# Antibody variants against a PBP domain-containing protein

The target is a PBP domain-containing protein from Gammaproteobacteria: MVIAGPAMASDDESTVVLVAHVDVETQRLTRDTTRALFAMRQRSWPDGMAVRVFVLDNNHPVHARFAKERLGVYPHQLQLAWDRMVFSGTGQAPMRAFTQPDMLERLATTPGALGYLEREYLDDRVQVIAIE

The starting antibody Fv, numbered sequentially along each chain, is: VH: QVQLVQSGAEVKKPGASVKVSCKASGYTFDGYRMHWVRQAPGQGLEWMGRIVPMRGKTKYAPRLQDRVTMTRDTSTSTVYMELSSLRSEDTAVYYCARLRFGVPGSTDYWGQGTTVTVSS VL: DVVMTQSPLSLPVTLGQPASISCKSSQSLDLGDGNTVLNWFQQRPGQSPRRLIYEVSNRSSGVPDRFSGSGSGTDFTLKISRVEAEDVGVYYCMQDKNNLPTFGQGTRLEIK

Backbone model:
């Protein structure tokens, strides 16, 4: 009989995706724009709505995966960028979420919110934003 | 238990307006988009627009945007769809729906529909 | 303005036989990142619509395994492996590109 194949290699539920509050109209961003938003260099969605950025802690493995895989940077590079803006008085660091369920709740309840989650943590109170 | 309960059937004359309500219960109203979809007799589904209740932000189908207005009352968890300058081709069943596209495991919820008849 | 075109518009099927419905879009529905904004809805006689399939191939909660979706880009298919009496109704594909959803014309599935 046909061998029961290995589980199809779908780590899709563990994939880290860009996530936003449902009031955000943007469906996709370029990688460059995504980096600018998370570096806090850009403070608005493309339609002009204020963005509210949330990140997990620097040592959280999902943060490290998101930064590396999606933004092409290490967590310490983001932290350094935020620290420079705070010390120079030209900006603020993003808000922190402690866990992925906490990230979900913050994204679900904050207009214009932007963050990230593994797919398995999504629910229908938020939306996924594609990165080109 | 999520429920969407719509207002009753309406008969209108051409040129009038109609306002259909959709009362939501069983979930946190502000956290989900509400869509309106209509269906003329014997015809297919037509998306009319949607509202995000938290700030009342709307997006409308281009063919209807000059005539449709969607509002909400967060204190009563109710969404309204108003269609003005009615024509006979606006005769349809109007549905509200809580829809999420592309989200794993999510369930859509639909109102029972409101029949609007436009006749002279 | 993404136009969705279904075929056939009328689909008589013998109970227990498979059914297949095609949907074509005027633009690619791939957003990148593996995200494809194609959905299928079912409307039974006298009822509100319900979603069957999201993101091309994922069944919504409570939808039987006999329903499956496939496709990419502009060409998509809904299949029912063994049609049952309760499957009578109209089936719609729907896209959500640029937050402007549009439906196909519908395919009426009937038992012959």

Every structure and every shift in binding described here is a computed prediction, not a measurement.

1. Heavy-chain G102, in CDR-H3, has no lasting contact with the target. Would G102Q disrupt binding? No, it is predicted to enhance it. The glutamine hydrogen-bonds to the backbone of target V128, probably helping by reaching a strand that glycine cannot. This variant replaces the start as the reference, the design that new changes are added to and compared with.

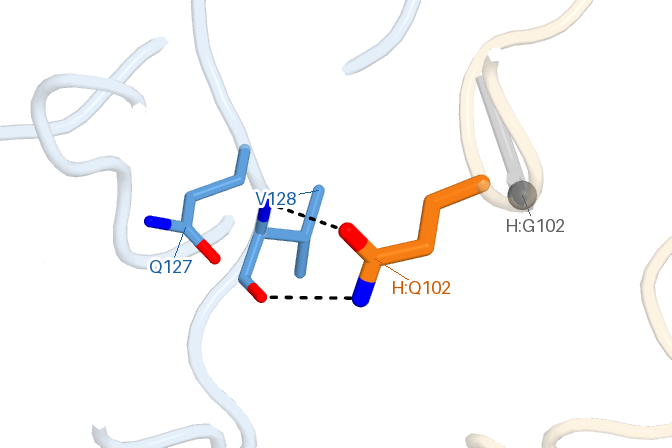
Heavy-chain G102Q beside target Q127 and V128, with the old side chain gray, the new one orange and target residues blue. Dashes in these pictures mark polar contacts in a single prediction; the text follows the consensus of the predictions, so the two can differ.

2. Heavy-chain G31, in CDR-H1, only grazes target V22, D124 and R125. Can I order G31D without worrying about losing binding? Yes, predicted binding holds steady. The aspartate forms a salt bridge with target R125, but light-chain contacts with target A130 and I131 disappear, perhaps offsetting it. The reference stays.

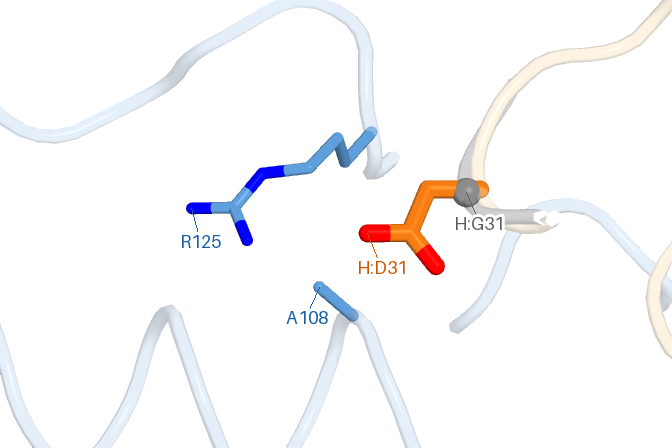
Heavy-chain G31D beside target A108 and R125.

3. In CDR-H3, heavy-chain R98 forms a salt bridge with target D124, and heavy-chain S106 hydrogen-bonds to the same aspartate. Would a variant with R98N and S106K bind less well than the reference? Yes, it is predicted to bind far less well. The complex cannot be modelled reliably, so its contacts are unknown. Removing both partners of that aspartate is a plausible cause, though neither change can be blamed alone.

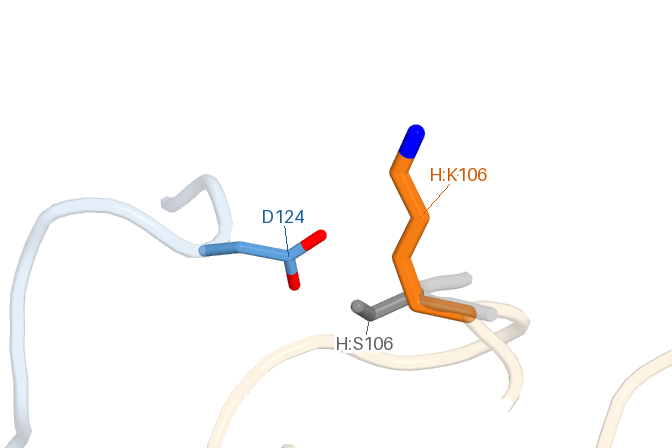
Heavy-chain S106K with target D124.

4. Light-chain L31, in CDR-L1, rests against target Q27, while light-chain N99, in CDR-L3, hydrogen-bonds to the backbone of target E25. Would L31N with N99W disrupt binding? Yes, predicted binding weakens. The new asparagine hydrogen-bonds to target R28, and the tryptophan lies against target Q27 and Q127. Although light-chain E55 gains a salt bridge to target R119, target E25 loses both the backbone bond and its salt bridge with heavy-chain K59, and light-chain packing against target A130 is lost. These losses may outweigh the gains.

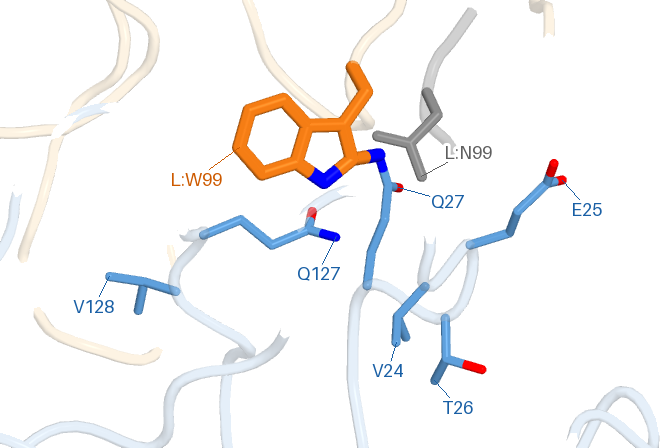
Light-chain N99W beside target E25, Q27 and Q127.

5. Heavy-chain P104, in CDR-H3, leans on target R119. Can I order P104D without worrying about losing binding? No, binding is expected to drop sharply. The aspartate finds no stable partner, not even that arginine, and heavy-chain V103 loses contact with target D123. A negative charge probably sits poorly in a loop facing target D123 and D124.

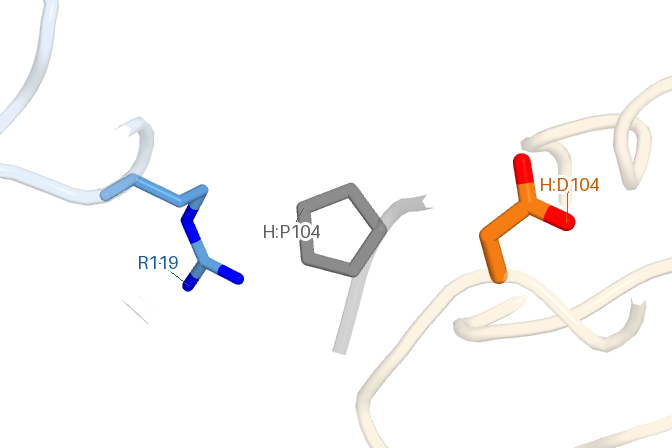
Heavy-chain P104D with target R119.

6. Heavy-chain V52, in CDR-H2, sits against target D23. Would the V52Y variant bind less well than the reference? Yes, far less well in the prediction. The tyrosine touches target H21, V22 and D23 and hydrogen-bonds to the histidine, while light-chain D33 loses its bond to the backbone of target I131. The contacts do not explain so large a drop, but the ring may be too bulky here.

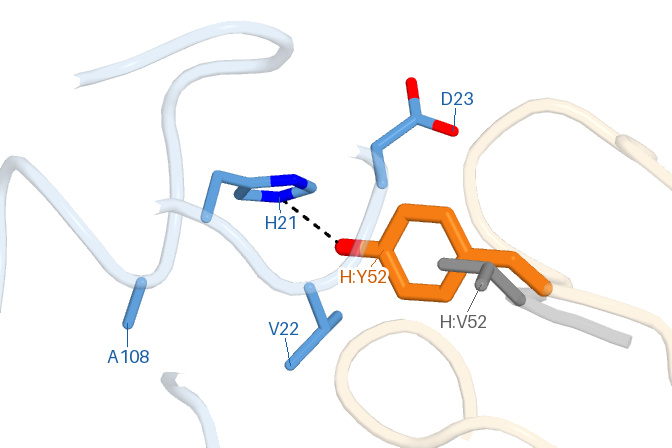
Heavy-chain V52Y beside target H21, V22 and D23.

7. Light-chain L31 lies against target Q27 in the reference. Would L31S disrupt binding? Yes, predicted binding is severely disrupted. No dependable binding arrangement emerges to show why. Both variants with a polar residue here fare poorly, suggesting that leucine's nonpolar bulk helps seat CDR-L1 on the target.

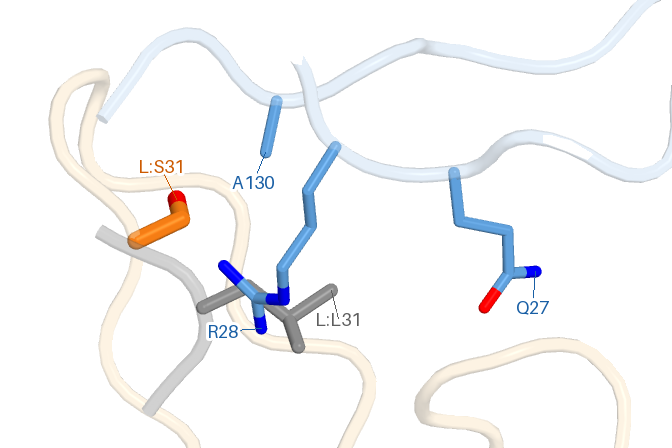
Light-chain L31S with target Q27, R28 and A130.

8. Heavy-chain R100, in CDR-H3, rests on target D124. Can I order R100I without worrying about losing binding? Yes, binding is expected to hold steady. Isoleucine touches the same aspartate, although light-chain D33 no longer nestles against target I131. A positive charge seems dispensable at this position, but with no gain the reference keeps its arginine.

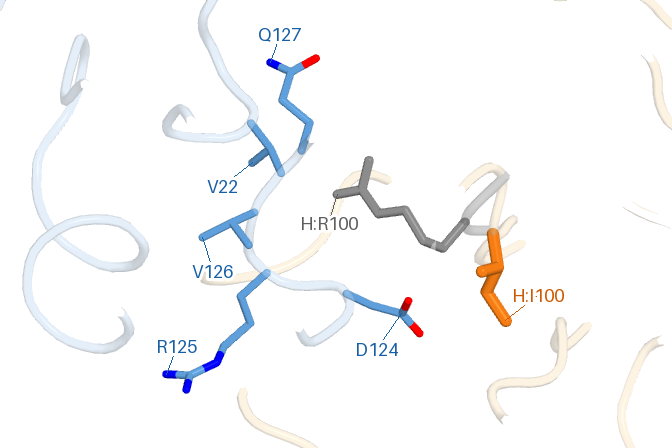
Heavy-chain R100I beside target D124, V126 and Q127.

9. Heavy-chain T58, in CDR-H2, makes no persistent contact with the target. Would the T58N variant bind less well than the reference? No, it is predicted to bind about as well. Asparagine does not engage the target either, which probably explains why this swap of small polar residues matters little. The change is not kept.

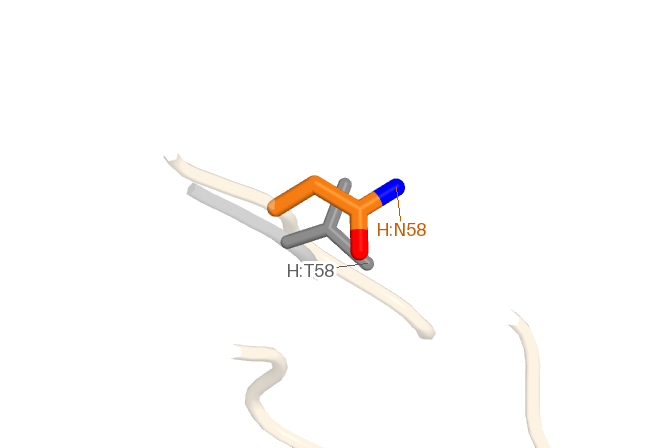
Heavy-chain T58N, with no target residue near enough to be drawn.

10. Heavy-chain Y32, in CDR-H1, lies across target D124 and R125, and light-chain N99 hydrogen-bonds to the backbone of target E25. Would Y32W with N99H disrupt binding? Yes, computed binding falls. The tryptophan keeps tyrosine's partners, while the histidine touches target E25 and Q27 without making the backbone bond. That bond is also missing in trial 4, making its loss a suspect, but neither trial isolates it.

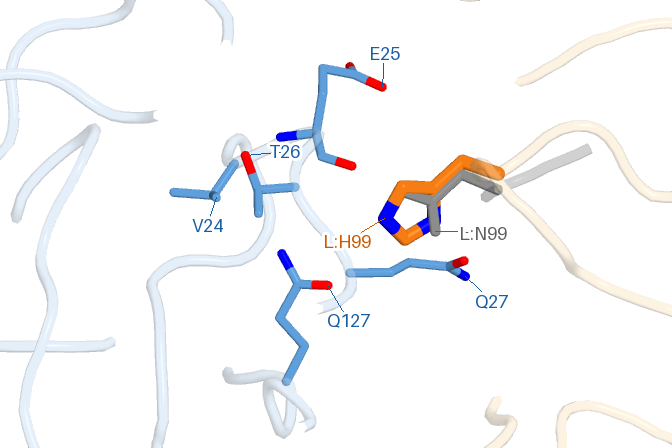
Light-chain N99H beside target E25, Q27 and Q127.

11. Light-chain N35, in CDR-L1, touches target A130. Can I order N35L without worrying about losing binding? Yes, binding is expected to improve. Leucine meets the same residue and adds no new partner, so the likely benefit is a better chemical match: a nonpolar side chain suits alanine's methyl group better than an amide does. N35L joins the reference.

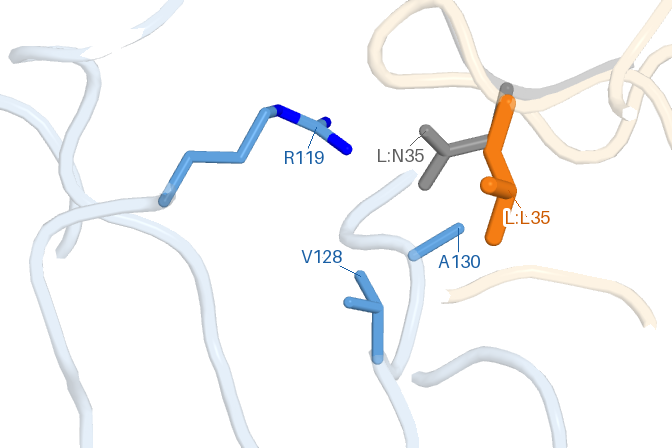
Light-chain N35L beside target R119, V128 and A130.

12. Heavy-chain M54, in CDR-H2, fits against target T109 and P111, while light-chain T36, in CDR-L1, has no regular target partner. Would a variant with M54R and T36F bind less well than the reference? Yes, it is predicted to bind less well. The arginine only skims that patch, and the phenylalanine finds no partner. Heavy-chain V52 also loses contact with target V22, and heavy-chain R100 loses a salt bridge to target D124. Trading methionine's nonpolar fit for a charge may be the cost, though an indirect effect of T36F remains possible.

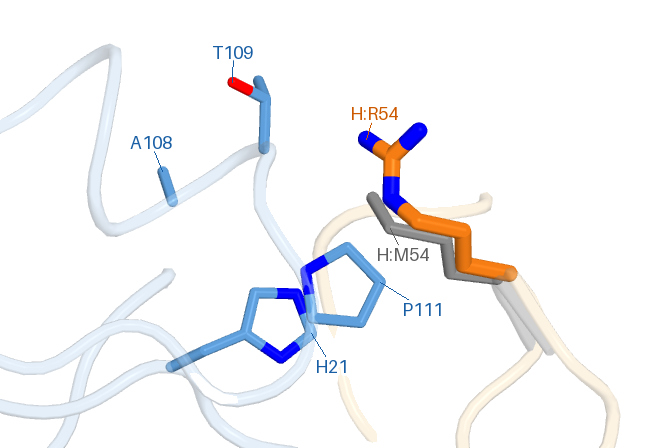
Heavy-chain M54R beside target H21, A108, T109 and P111.

13. In the model of the current reference, heavy-chain Q102 only brushes target Q27, R119, Q127 and V128. Would Q102K disrupt binding? Yes, modelled binding weakens. The lysine settles against target Q27 and light-chain E55 gains a salt bridge to target R119, but heavy-chain R100 loses its bridge to target D124. Glutamine's neutral amide, which can both donate and accept hydrogen bonds, probably suits the nearby target strand better.

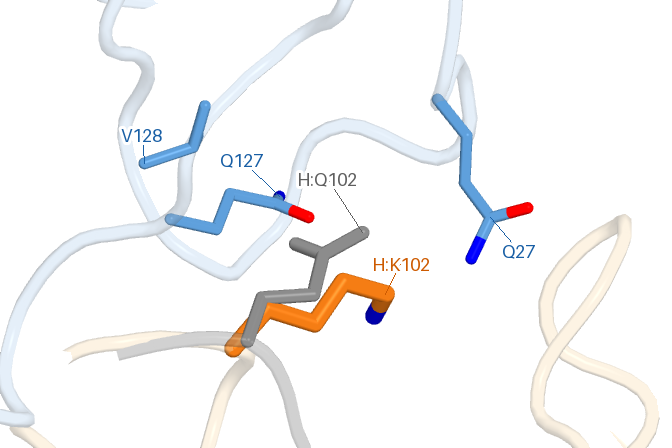
Heavy-chain Q102K beside target Q27, Q127 and V128.

14. Heavy-chain R100 rests on target D124 and forms a salt bridge with it, while heavy-chain P104 now only grazes target R119 and L122. Can I order R100H with P104S without worrying about losing binding? Yes, predicted binding improves. The histidine stays against target D124 and hydrogen-bonds to the backbone of target V126, while the serine hydrogen-bonds to target D124. Unlike the aspartate of trial 5, serine offers this acidic loop a donor and no repelling charge. The new bonds may more than repay the lost salt bridge, though the changes are not tested separately. Both enter the reference.

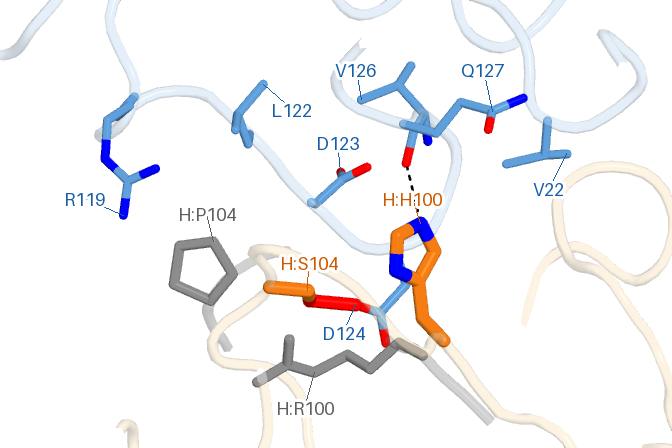
Heavy-chain R100H and P104S beside target R119, L122, D124 and V126.

15. Heavy-chain R98 now makes only marginal contact with target D124. Would the R98H variant bind less well than the reference? Yes, it is predicted to bind far less well. The new histidine has no lasting hold on the target, and although heavy-chain V103 gains contact with target D124, heavy-chain H100 loses its bond to the backbone of target V126. Together with trial 3, this suggests that the arginine supports the shape of CDR-H3 or supplies useful charge near the acidic loop.

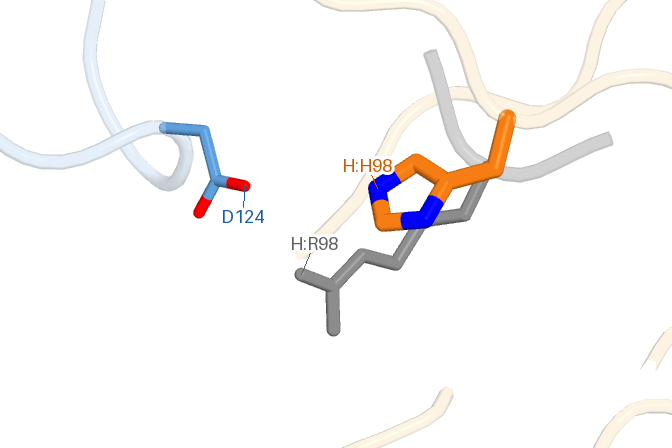
Heavy-chain R98H with target D124.

16. Heavy-chain G31 still only skims target V22, D124 and R125, while heavy-chain R55, in CDR-H2, lies against target P111. Would G31D with R55T disrupt binding? No, the pair is predicted to enhance it. The aspartate again forms a salt bridge with target R125, the threonine keeps the proline contact, and the backbone of light-chain L31 gains a hydrogen bond to target R28. G31D alone makes little difference in trial 2, so the gain could come from the compact threonine, the pairing or the changes adopted since. Both are kept.

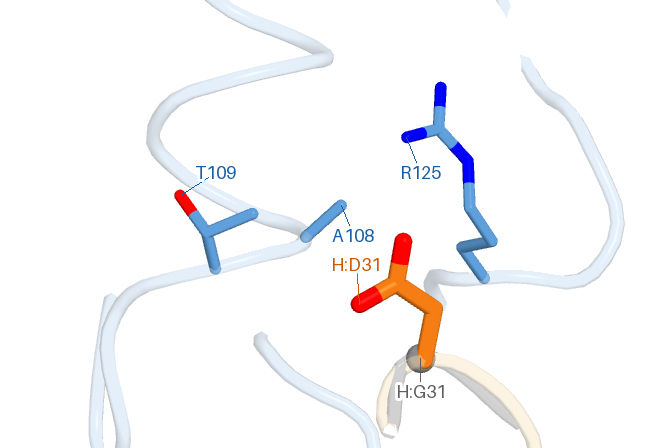
Heavy-chain G31D beside target A108, T109 and R125.

The best design overall carries heavy-chain G31D, R55T, R100H, G102Q and P104S, plus light-chain N35L. It is predicted to bind far better than the start, and its interface is modelled with confidence.

Its sequence is: VH: QVQLVQSGAEVKKPGASVKVSCKASGYTFDDYRMHWVRQAPGQGLEWMGRIVPMTGKTKYAPRLQDRVTMTRDTSTSTVYMELSSLRSEDTAVYYCARLHFQVSGSTDYWGQGTTVTVSS VL: DVVMTQSPLSLPVTLGQPASISCKSSQSLDLGDGLTVLNWFQQRPGQSPRRLIYEVSNRSSGVPDRFSGSGSGTDFTLKISRVEAEDVGVYYCMQDKNNLPTFGQGTRLEIK

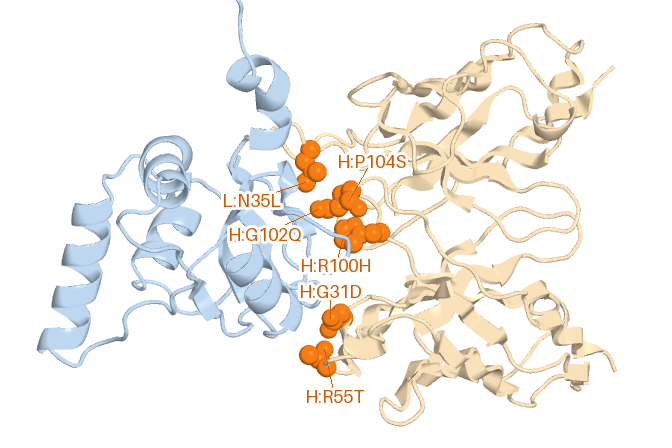
The whole final complex, with the target pale blue, the binder pale orange and side chains that differ from the start as orange spheres.

The predictions favor a binder that surrounds target D124 and hydrogen-bonds to the backbone just beyond it. On the heavy chain, that means serines at 104 and 106 for the aspartate, histidine at 100 for target V126, glutamine at 102 for target V128, and arginine retained at 98. Heavy-chain Y32 and D31 cover target R125, while heavy-chain R33, R50, K57 and K59 offer donors and positive charge to the target loop from V22 to E25.

Elsewhere, the predictions favor moderately sized, uncharged side chains: heavy-chain V52 against target V22 and D23, heavy-chain M54 and T55 against target P111, and light-chain leucines at 31 and 35 against target Q27 and A130. Light-chain D33 pairs with target R70, and light-chain N99 seems worth keeping for its bond to the backbone of target E25.

They disfavor an acid at heavy-chain 104, lysine at heavy-chain 102, a bulky ring at heavy-chain 52, serine at light-chain 31 and the loss of heavy-chain R98. Arginine at heavy-chain 54 and rings at light-chain 99 also look risky, though that evidence comes only from paired changes.